# A nanobody against a uracil-DNA glycosylase-like domain

The surface this nanobody covered was a patchwork of loops, helix and strand, with a polar, partly charged region at one end and amide and leucine side chains at the other. It belongs to a uracil-DNA glycosylase-like domain-containing protein from Pseudomonadota. None of these binders was made or tested, and every structure and binding effect was computed.

Here is the target: MMKDLNLSNSLFKGYNDKHGLMICGYEWGWSKADEAAYVAGEYKLPENKIDHTFANKSLYFGEQAKKWRYDNTIKNWFEMWGHPLDENGLGGAFEKSLVQTNWAATQGNTIDNPDKFTQPEHIDNFLYHIEKLRPKVILFMGSRLADFLNNQNVLPRFEQLVGKQTKPLETVQKEFDGTRFNVKFQSFEDCEVVCFPHPSASRGLSYDYIALFAPEMNRILSDFKTTRGFK

And here is the starting nanobody: QVQLVESGGGLVQAGGSLRLSCAASGFTISGSNAWWYRQAPGKEREWVAAIYGDGGYTWYADSVKGRFTISRDNAKNTVYLQMNSLKPEDTAVYYCNVGVYVDEEREEQYWGQGTQVTVSA

Modelled complex:
Amino acid sequence: MMKDLNLSNSLFKGYNDKHGLMICGYEWGWSKADEAAYVAGEYKLPENKIDHTFANKSLYFGEQAKKWRYDNTIKNWFEMWGHPLDENGLGGAFEKSLVQTNWAATQGNTIDNPDKFTQPEHIDNFLYHIEKLRPKVILFMGSRLADFLNNQNVLPRFEQLVGKQTKPLETVQKEFDGTRFNVKFQSFEDCEVVCFPHPSASRGLSYDYIALFAPEMNRILSDFKTTRGFK
Amino acid sequence: QVQLVESGGGLVQAGGSLRLSCAASGFTISGSNAWWYRQAPGKEREWVAAIYGDGGYTWYADSVKGRFTISRDNAKNTVYLQMNSLKPEDTAVYYCNVGVYVDEEREEQYWGQGTQVTVSA
């Protein structure tokens, strides 16, 4: 039986349907702001499906999408790394090359049992998305996702899809006067992986700390644009 | 108090073997990732080996693959590096590194003080 892709933004043929940049979290979740808006009746789905990018979900979900903390934090990170995401309509090739999903197709708002994400059904969901989309860059949005990738039941199968590791998992913690977090890097023959702390659930994570990684992210994102022929 | 202590270093002739130990106290290593690094005088610290989680997936630098084995014994709260067929190029201070989650998203990185390995020609 064919599985469906679980994506938060539209597919654009020739941009993100293969070899795009994948933003991948743990699972689908609701913020308190989103829940409050839904209960108040302010949350209204459009009558017709409207294509939208990661950067401009307001095209599909309306103006309330501009208040989503998880998405806004990631967009701010892209800006700080020197690769701002254009929110005018569908933007350009770079914006269309982004695809947002999660490791698991389930819903939740905490990591109560991290072992659940290494259960076969969730591993299969993640690897199905890798098989179908063949991303050139994966940005994990949750510190534990790199650990899940390197689980013995995941990594060999992932390598069958994107090639062998060319740079092993490296955990980087930079000098900083505030709260420090790890940013993790791993390279494969056909895919670059970066793993960040969760954008909205990481208590004490600051923009200033994430900005310290701009040299690494600028190199990765510039290389992605060059590989894809974008400007 | 979280503490990592390496032991088992020393002087050995080329072709010999050593087993390094990294004993953790103040936390349980079960479920954690662990790494060995080394640093020769005047050189940058380099990665040697990794063991991911309790499942024992291991990964090695090309320079030591086939000669070194990383392992863990969670009952003894200890990570090991078995070093066989040692070469003078393996001479370095060896460091153990373990990541410990202190909340849902924050992982503290702990390092031992290192143990000297000297391989004579």
């Amino acid at each position: 039986m064919m599985k469906d892709l679980n994506l938060s933004n539209s597919l654009f043929k020739g941009y993100n349907d293969k070899h795009g940049l994948m933003i991948c979290g743990y699972e689908w979740g609701w913020s308190k702001a989103d829940e409050a808006a839904y209960v108040a009746g302010e949350y209204k789905l459009p009558e017709n499906k409207i294509d939208h990018t990661f950067a401009n979900k307001s095209l599909y979900f309306g103006e309330q999408a501009k208040k989503w903390r998880y998405d806004n934090t990631i967009k701010n990170w892209f800006e700080m790394w020197g690769h701002p995401l254009d929110e005018n309509g569908l933007g350009g090739a770079f914006e269309k090359s982004l695809v947002q999903t999660n490791w698991a197709a389930t819903q939740g708002n905490t990591i109560d049992n991290p072992d659940k994400f290494t259960q076969p059904e969730h591993i299969d969901n993640f690897l199905y998305h890798i098989e179908k989309l063949r991303p050139k860059v994966i940005l994990f949005m949750g510190s534990r996702l790199a650990d899940f990738l390197n689980n013995q039941n995941v990594l060999p199968r992932f390598e069958q899809l994107v090639g062998k590791q060319t740079k092993p998992l490296e955990t980087v913690q930079k000098e900083f006067d505030g709260t420090r977090f790890n940013v993790k890097f791993q390279s494969f023959e056909d895919c670059e992986v970066v793993c960040f702390p969760h954008p909205s659930a990481s208590r004490g994570l600051s923009y200033d700390y994430i900005a310290l990684f701009a040299p690494e992210m600028n190199r990765i994102l510039s290389d992605f644009k060059t590989t894809r022929g974008f400007k | 108090q979280v503490q990592l202590v390496e032991s088992g270093g020393g002087l050995v002739q080329a072709g010999g073997s050593l087993r390094l130990s990294c004993a953790a106290s103040g936390f349980t290593i079960s479920g954690s990732n662990a790494w060995w690094y080394r640093q020769a005088p005047g050189k940058e610290r380099e990665w040697v080996a990794a063991i991911y989680g309790d499942g024992g997936y291991t990964w090695y630098a090309d320079s030591v693959k086939g000669r070194f084995t990383i392992s863990r014994d969670n009952a003894k709260n200890t990570v090991y590096l078995q070093m066989n067929s040692l070469k003078p190029e393996d001479t370095a201070v060896y460091y153990c590194n373990v990541g410990v989650y202190v909340d849902e998203e924050r992982e503290e990185q702990y390092w031992g003080q290192g143990t000297q390995v000297t391989v004579s020609a």

I'll number each chain sequentially, without an antibody numbering scheme. The binder's CDR2 loop lay near target N150, Q152 and L169, while its CDR3 ran past target S143, R144 and F181. Each variant was built on the best design up to that point, which I'll call the current lead, and compared with it.

## CDR2 and the surface around target Q152

Let's begin with G55T + D103E. Binder G55 only grazed target Q152, while binder D103 hydrogen-bonded through its backbone to target R144. The predicted call on this pair was worse, so the starting design stayed.

The threonine rested against Q152, but the glutamate lost the backbone bond and merely brushed target R144 and R203. That loss may have outweighed the added packing, though the two effects were not separated.

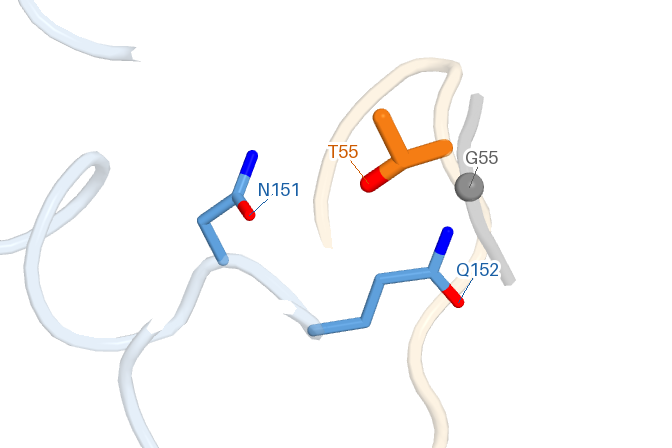
G55T beside target N151 and Q152, with the old side chain in gray, the new one in orange and target residues in blue. In every panel, a dashed line is a polar contact in that particular model; the text counts only contacts that most of the models share.

Next came Y57G + W59Q. Binder Y57 had lain against target Q152 and L155, and binder W59 against target Q165 and P168. Swapped into the current lead, the pair boosted predicted binding, and both substitutions were carried forward.

The new contacts were faint: the glycine skimmed Q152, and the glutamine skimmed target N150 and L155. They don't explain the gain, although shedding bulk may have let CDR2 settle more comfortably.

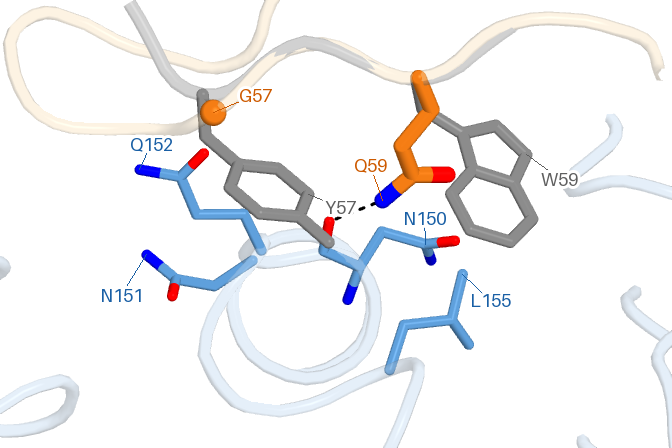
Y57G + W59Q near target N150, Q152 and L155, with the old binder laid onto the new pose.

## The patches at target F181 and L169

Over in CDR3, R106W replaced an arginine that leaned on target T179 and F181. With tryptophan present, the binder's modelled hold loosened greatly, and the arginine stayed.

The tryptophan made a hydrogen bond to the backbone of target R180 but gave up both packing contacts. A long, flexible side chain plausibly followed this loop better than a rigid double ring could.

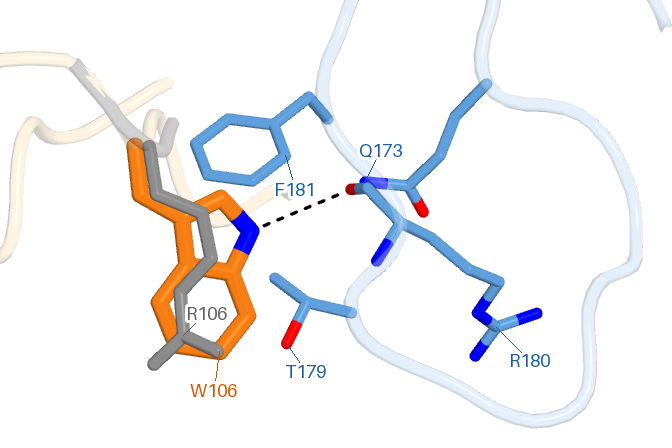
R106W with target Q173, T179, R180 and F181.

Y52F removed just a hydroxyl from a CDR2 tyrosine that sat against target N150 and L169. For this binder, the substitution was predicted to help, and it joined the current lead.

Phenylalanine kept both partners, so the contacts alone don't account for the difference. One reading is that the hydroxyl paid a price for leaving water without earning a hydrogen bond in return.

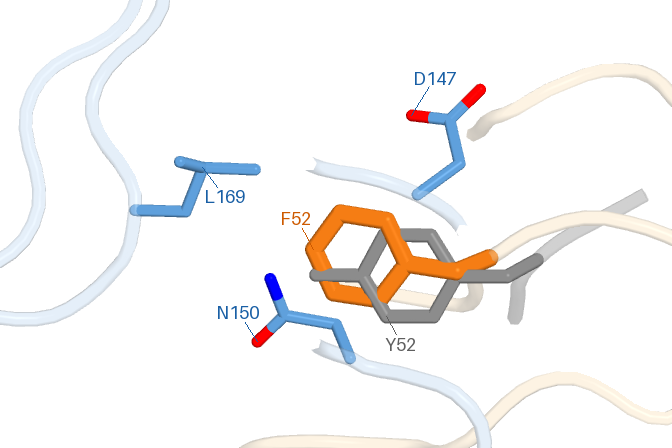
Y52F beside target D147, N150 and L169.

## Around target N150 and I111

Now consider Q59W + E104R. In the current lead, binder Q59 hydrogen-bonded to target N150 and Q165 and touched L155. Binder E104 touched target I111 and bonded through its backbone to R144. The computed verdict was worse, and neither substitution was kept.

The tryptophan met target L155 and P156 but made neither of glutamine's hydrogen bonds. The arginine preserved its predecessor's contacts, adding target A201 and a bond to the backbone of target N109. Either the lost bonds or the charge reversal near R144 could have been responsible.

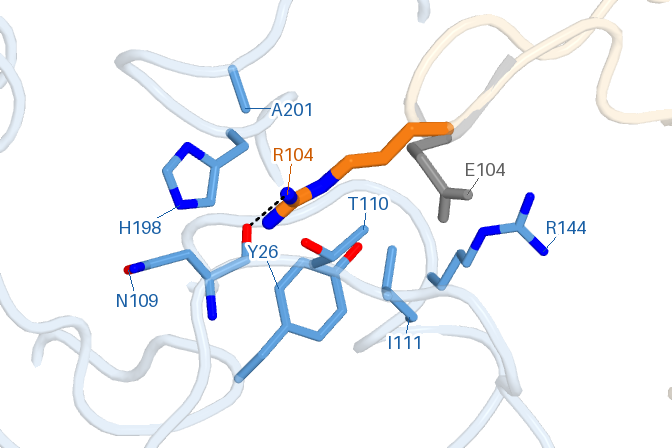
E104R among target N109, I111, R144 and A201.

F52N put a small amide in place of the binder ring lying on target N150 and L169. Introduced into the current lead, it impaired predicted binding and was set aside.

Asparagine bonded to the backbone of N150, and binder D54 gained a bond to target N151, but the ring's packing was gone. Binder E107 also came close to the similarly charged target D147. Apparently the new hydrogen bonds were not enough to replace a broad contact surface.

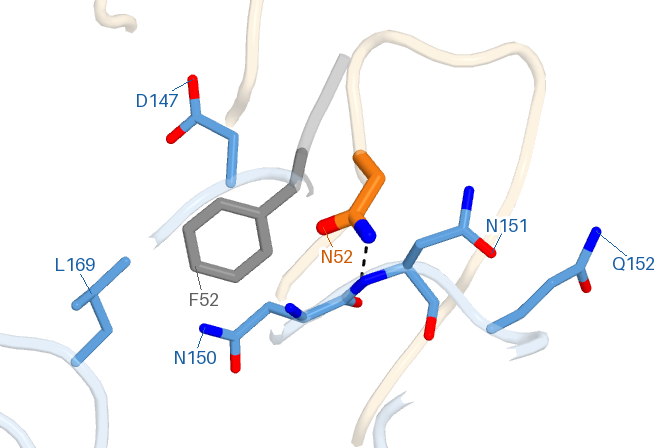
F52N with target N150, N151 and L169.

## The region around target S143 and R144

Q59N + E105H involved both loops. Binder Q59 had its bonds to target N150 and Q165. Binder E105 nestled against target Y26, G142, H198 and S202, hydrogen-bonding to the Y26 and S143 side chains and the S143 and H198 backbones. With this pair in place, the hold was expected to loosen sharply, so the current lead stood.

The shorter asparagine hardly reached its neighbors. Histidine found packing, including target I111 and A201, but retained only the bond from its own backbone to S143. Binder D103 also lost its bond to R144. A carboxylate can accept several hydrogen bonds at once, so its removal was a likely cost, though Q59N may have contributed.

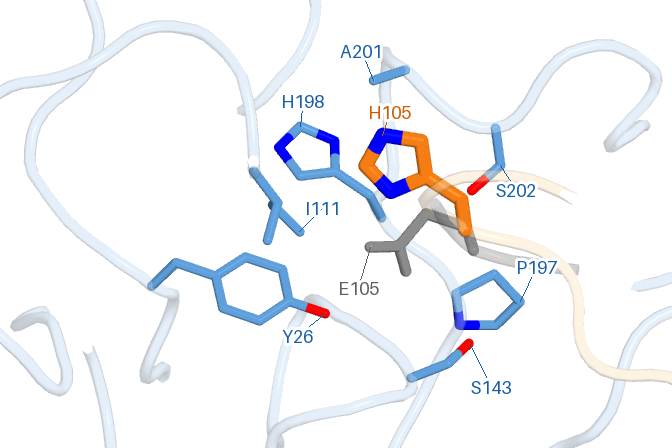
E105H among target Y26, I111, S143, H198 and S202.

Then came Y101Q + D103W. Binder Y101 lay against target R144 and hydrogen-bonded to D147, K184 and the backbone of S143, while binder D103 made its backbone bond to R144. For this binder, the pair severely hindered modelled binding and was dropped.

Glutamine scarcely reached R144, and tryptophan leaned on target R203. Notice that the neighbors changed too: binder E104 and E105 lost their backbone bonds to R144 and S143, respectively. That suggests a whole stretch of CDR3 had been unseated.

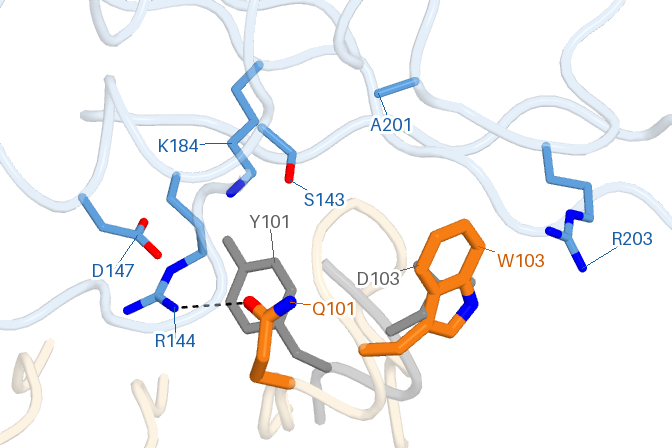
Y101Q + D103W with target S143, R144, D147, K184 and R203.

F52I + Y101V exchanged two binder rings for branched side chains. F52 had covered target N150 and L169, and Y101 had supplied hydrogen bonds and packing around target R144. The predicted call was far worse, and both rings stayed.

Isoleucine still reached N150 and L169, plus target D147, while valine kept only the R144 contact. Binder Q59 rearranged its contacts, and binder D103 and E104 lost their backbone bonds to R144. Perhaps branching so close to the backbone supported the loops poorly, but neither substitution can be blamed alone.

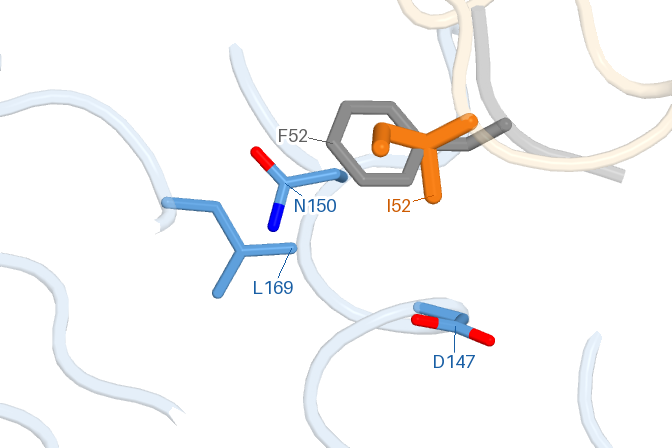
F52I beside target D147, N150 and L169.

## CDR3 between target R144 and F181, and CDR2 at L169

F52P + R106I changed the binder ring on target N150 and L169 together with the arginine on target T179 and F181. Placed in the current lead, the pair greatly impaired computed binding and was discarded.

Proline made no lasting target contact, and isoleucine touched R180 and F181 but not T179. New contacts elsewhere, including a salt bridge from binder E108 to target R180, apparently could not compensate. Proline may also have distorted the CDR2 backbone.

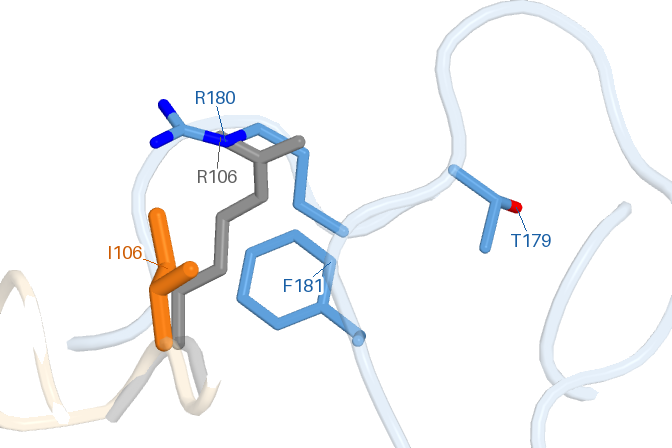
R106I against target T179, R180 and F181.

Now take Y101F + E104S. Binder Y101 touched target R144 and bonded to S143, D147 and K184, while binder E104 touched target I111 and held R144 through its backbone. With both substitutions present, the predicted hold tightened, and this variant became the current lead.

Phenylalanine lay against S143 and R144 without tyrosine's hydrogen bonds. Serine gave up I111 but preserved the backbone bond. The hydroxyl's bonds may have done little more than repay the cost of burying it, though we can't say which substitution brought the gain.

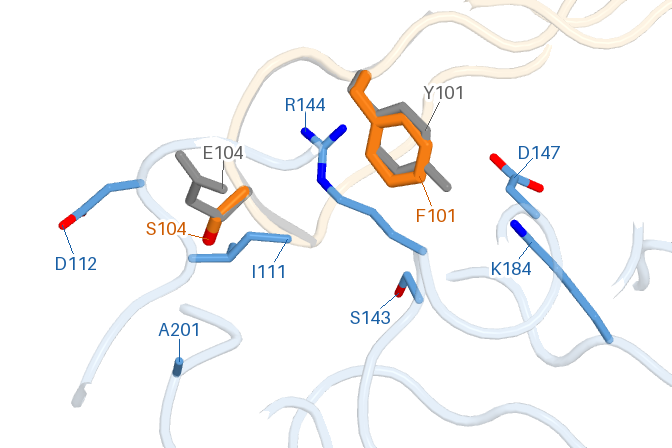
Y101F + E104S with target I111, S143, R144, D147 and K184.

S104N + E105S altered adjacent binder residues. S104 had its backbone bond to target R144, and E105 had its network with target Y26, S143 and H198. For this binder, the pair was predicted to hinder binding badly, and it was not retained.

Asparagine touched target I111 and bonded to R144. Serine kept the backbone bond to S143, touched target F181 and bonded to S202, but lost Y26 and H198. The whole binder shifted, and its G55 and G56 lost their backbone bonds to target Q152, as did D103 to R144. This was consistent with E105 anchoring the pose, although it was never changed alone.

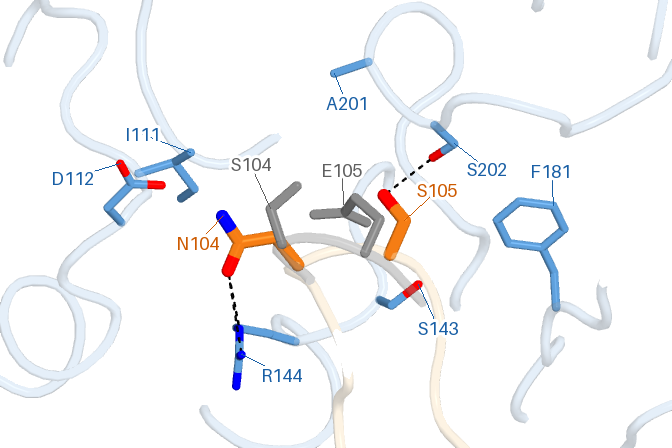
S104N + E105S among target I111, S143, R144, F181 and S202.

S104E + R106D put acids in place of the binder serine bonded to target R144 and the arginine resting on target T179 and F181. The computed verdict was much worse, leaving the current lead unchanged.

Glutamate kept the backbone bond. Aspartate touched R180 and F181 but lost T179, while binder V102, E107 and E108 gained contacts with R180. Since earlier leads had carried glutamate at 104, R106D seems the likelier cause, perhaps by drawing the loop toward R180.

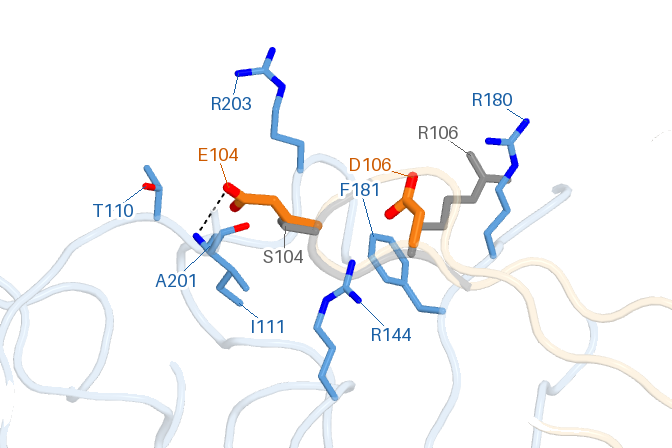
S104E + R106D with target I111, R144, R180 and F181.

Back in CDR2, F52L put leucine in place of the ring on target N150 and L169. Swapped into the current lead, it strongly impaired predicted binding, so phenylalanine remained.

Leucine touched N150 but missed L169, and binder G56 lost its backbone bond with target Q152, although CDR3 gained contacts with S143 and N182. Hydrophobicity alone was apparently insufficient here, and the ring's reach and flat shape probably mattered.

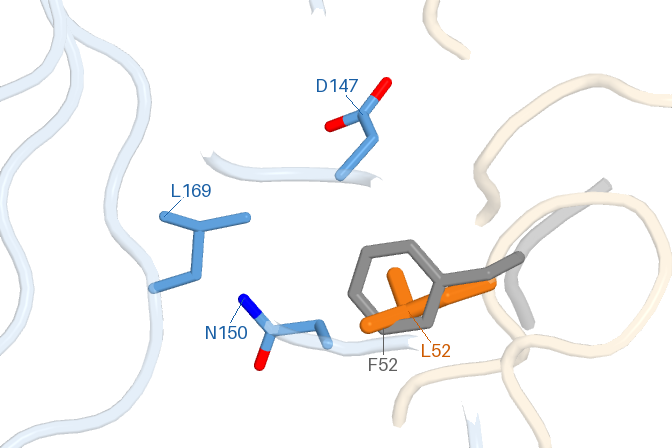
F52L beside target D147, N150 and L169.

## The whole interface

The best design overall carried Y52F + Y57G + W59Q + Y101F + E104S. It was predicted to bind far better than the start, and its interface was modelled with confidence.

Here is its sequence: QVQLVESGGGLVQAGGSLRLSCAASGFTISGSNAWWYRQAPGKEREWVAAIFGDGGGTQYADSVKGRFTISRDNAKNTVYLQMNSLKPEDTAVYYCNVGVFVDSEREEQYWGQGTQVTVSA

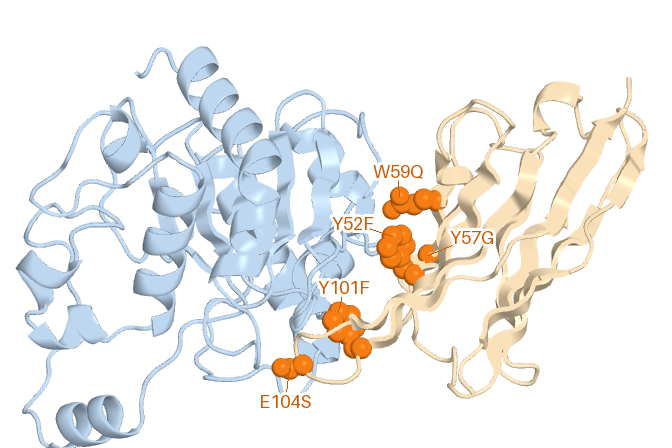
The whole final complex, with the target in pale blue, the binder in pale orange and side chains that differ from the start as orange spheres.

So what did this target want from a binder? In CDR2, the predictions favored phenylalanine at 52, against target N150 and L169, over tyrosine, asparagine or leucine. They also favored glycine at 57 with glutamine at 59 over two bulky aromatics, in a loop whose G55 and G56 backbones bonded to target Q152.

In CDR3, where most evidence came from paired substitutions, they favored an aromatic ring at 101 against target R144, best as phenylalanine together with serine at 104. They favored keeping aspartate at 103 with its backbone bond to R144, glutamate at 105 bonded to target Y26, S143 and H198, and arginine at 106 along target T179 and F181.

What they argued against was removing the rings at 52 and 101, replacing E105 or R106, or disturbing the backbone bonds to R144. Variants that did so often gained contacts elsewhere and were still predicted to bind more weakly.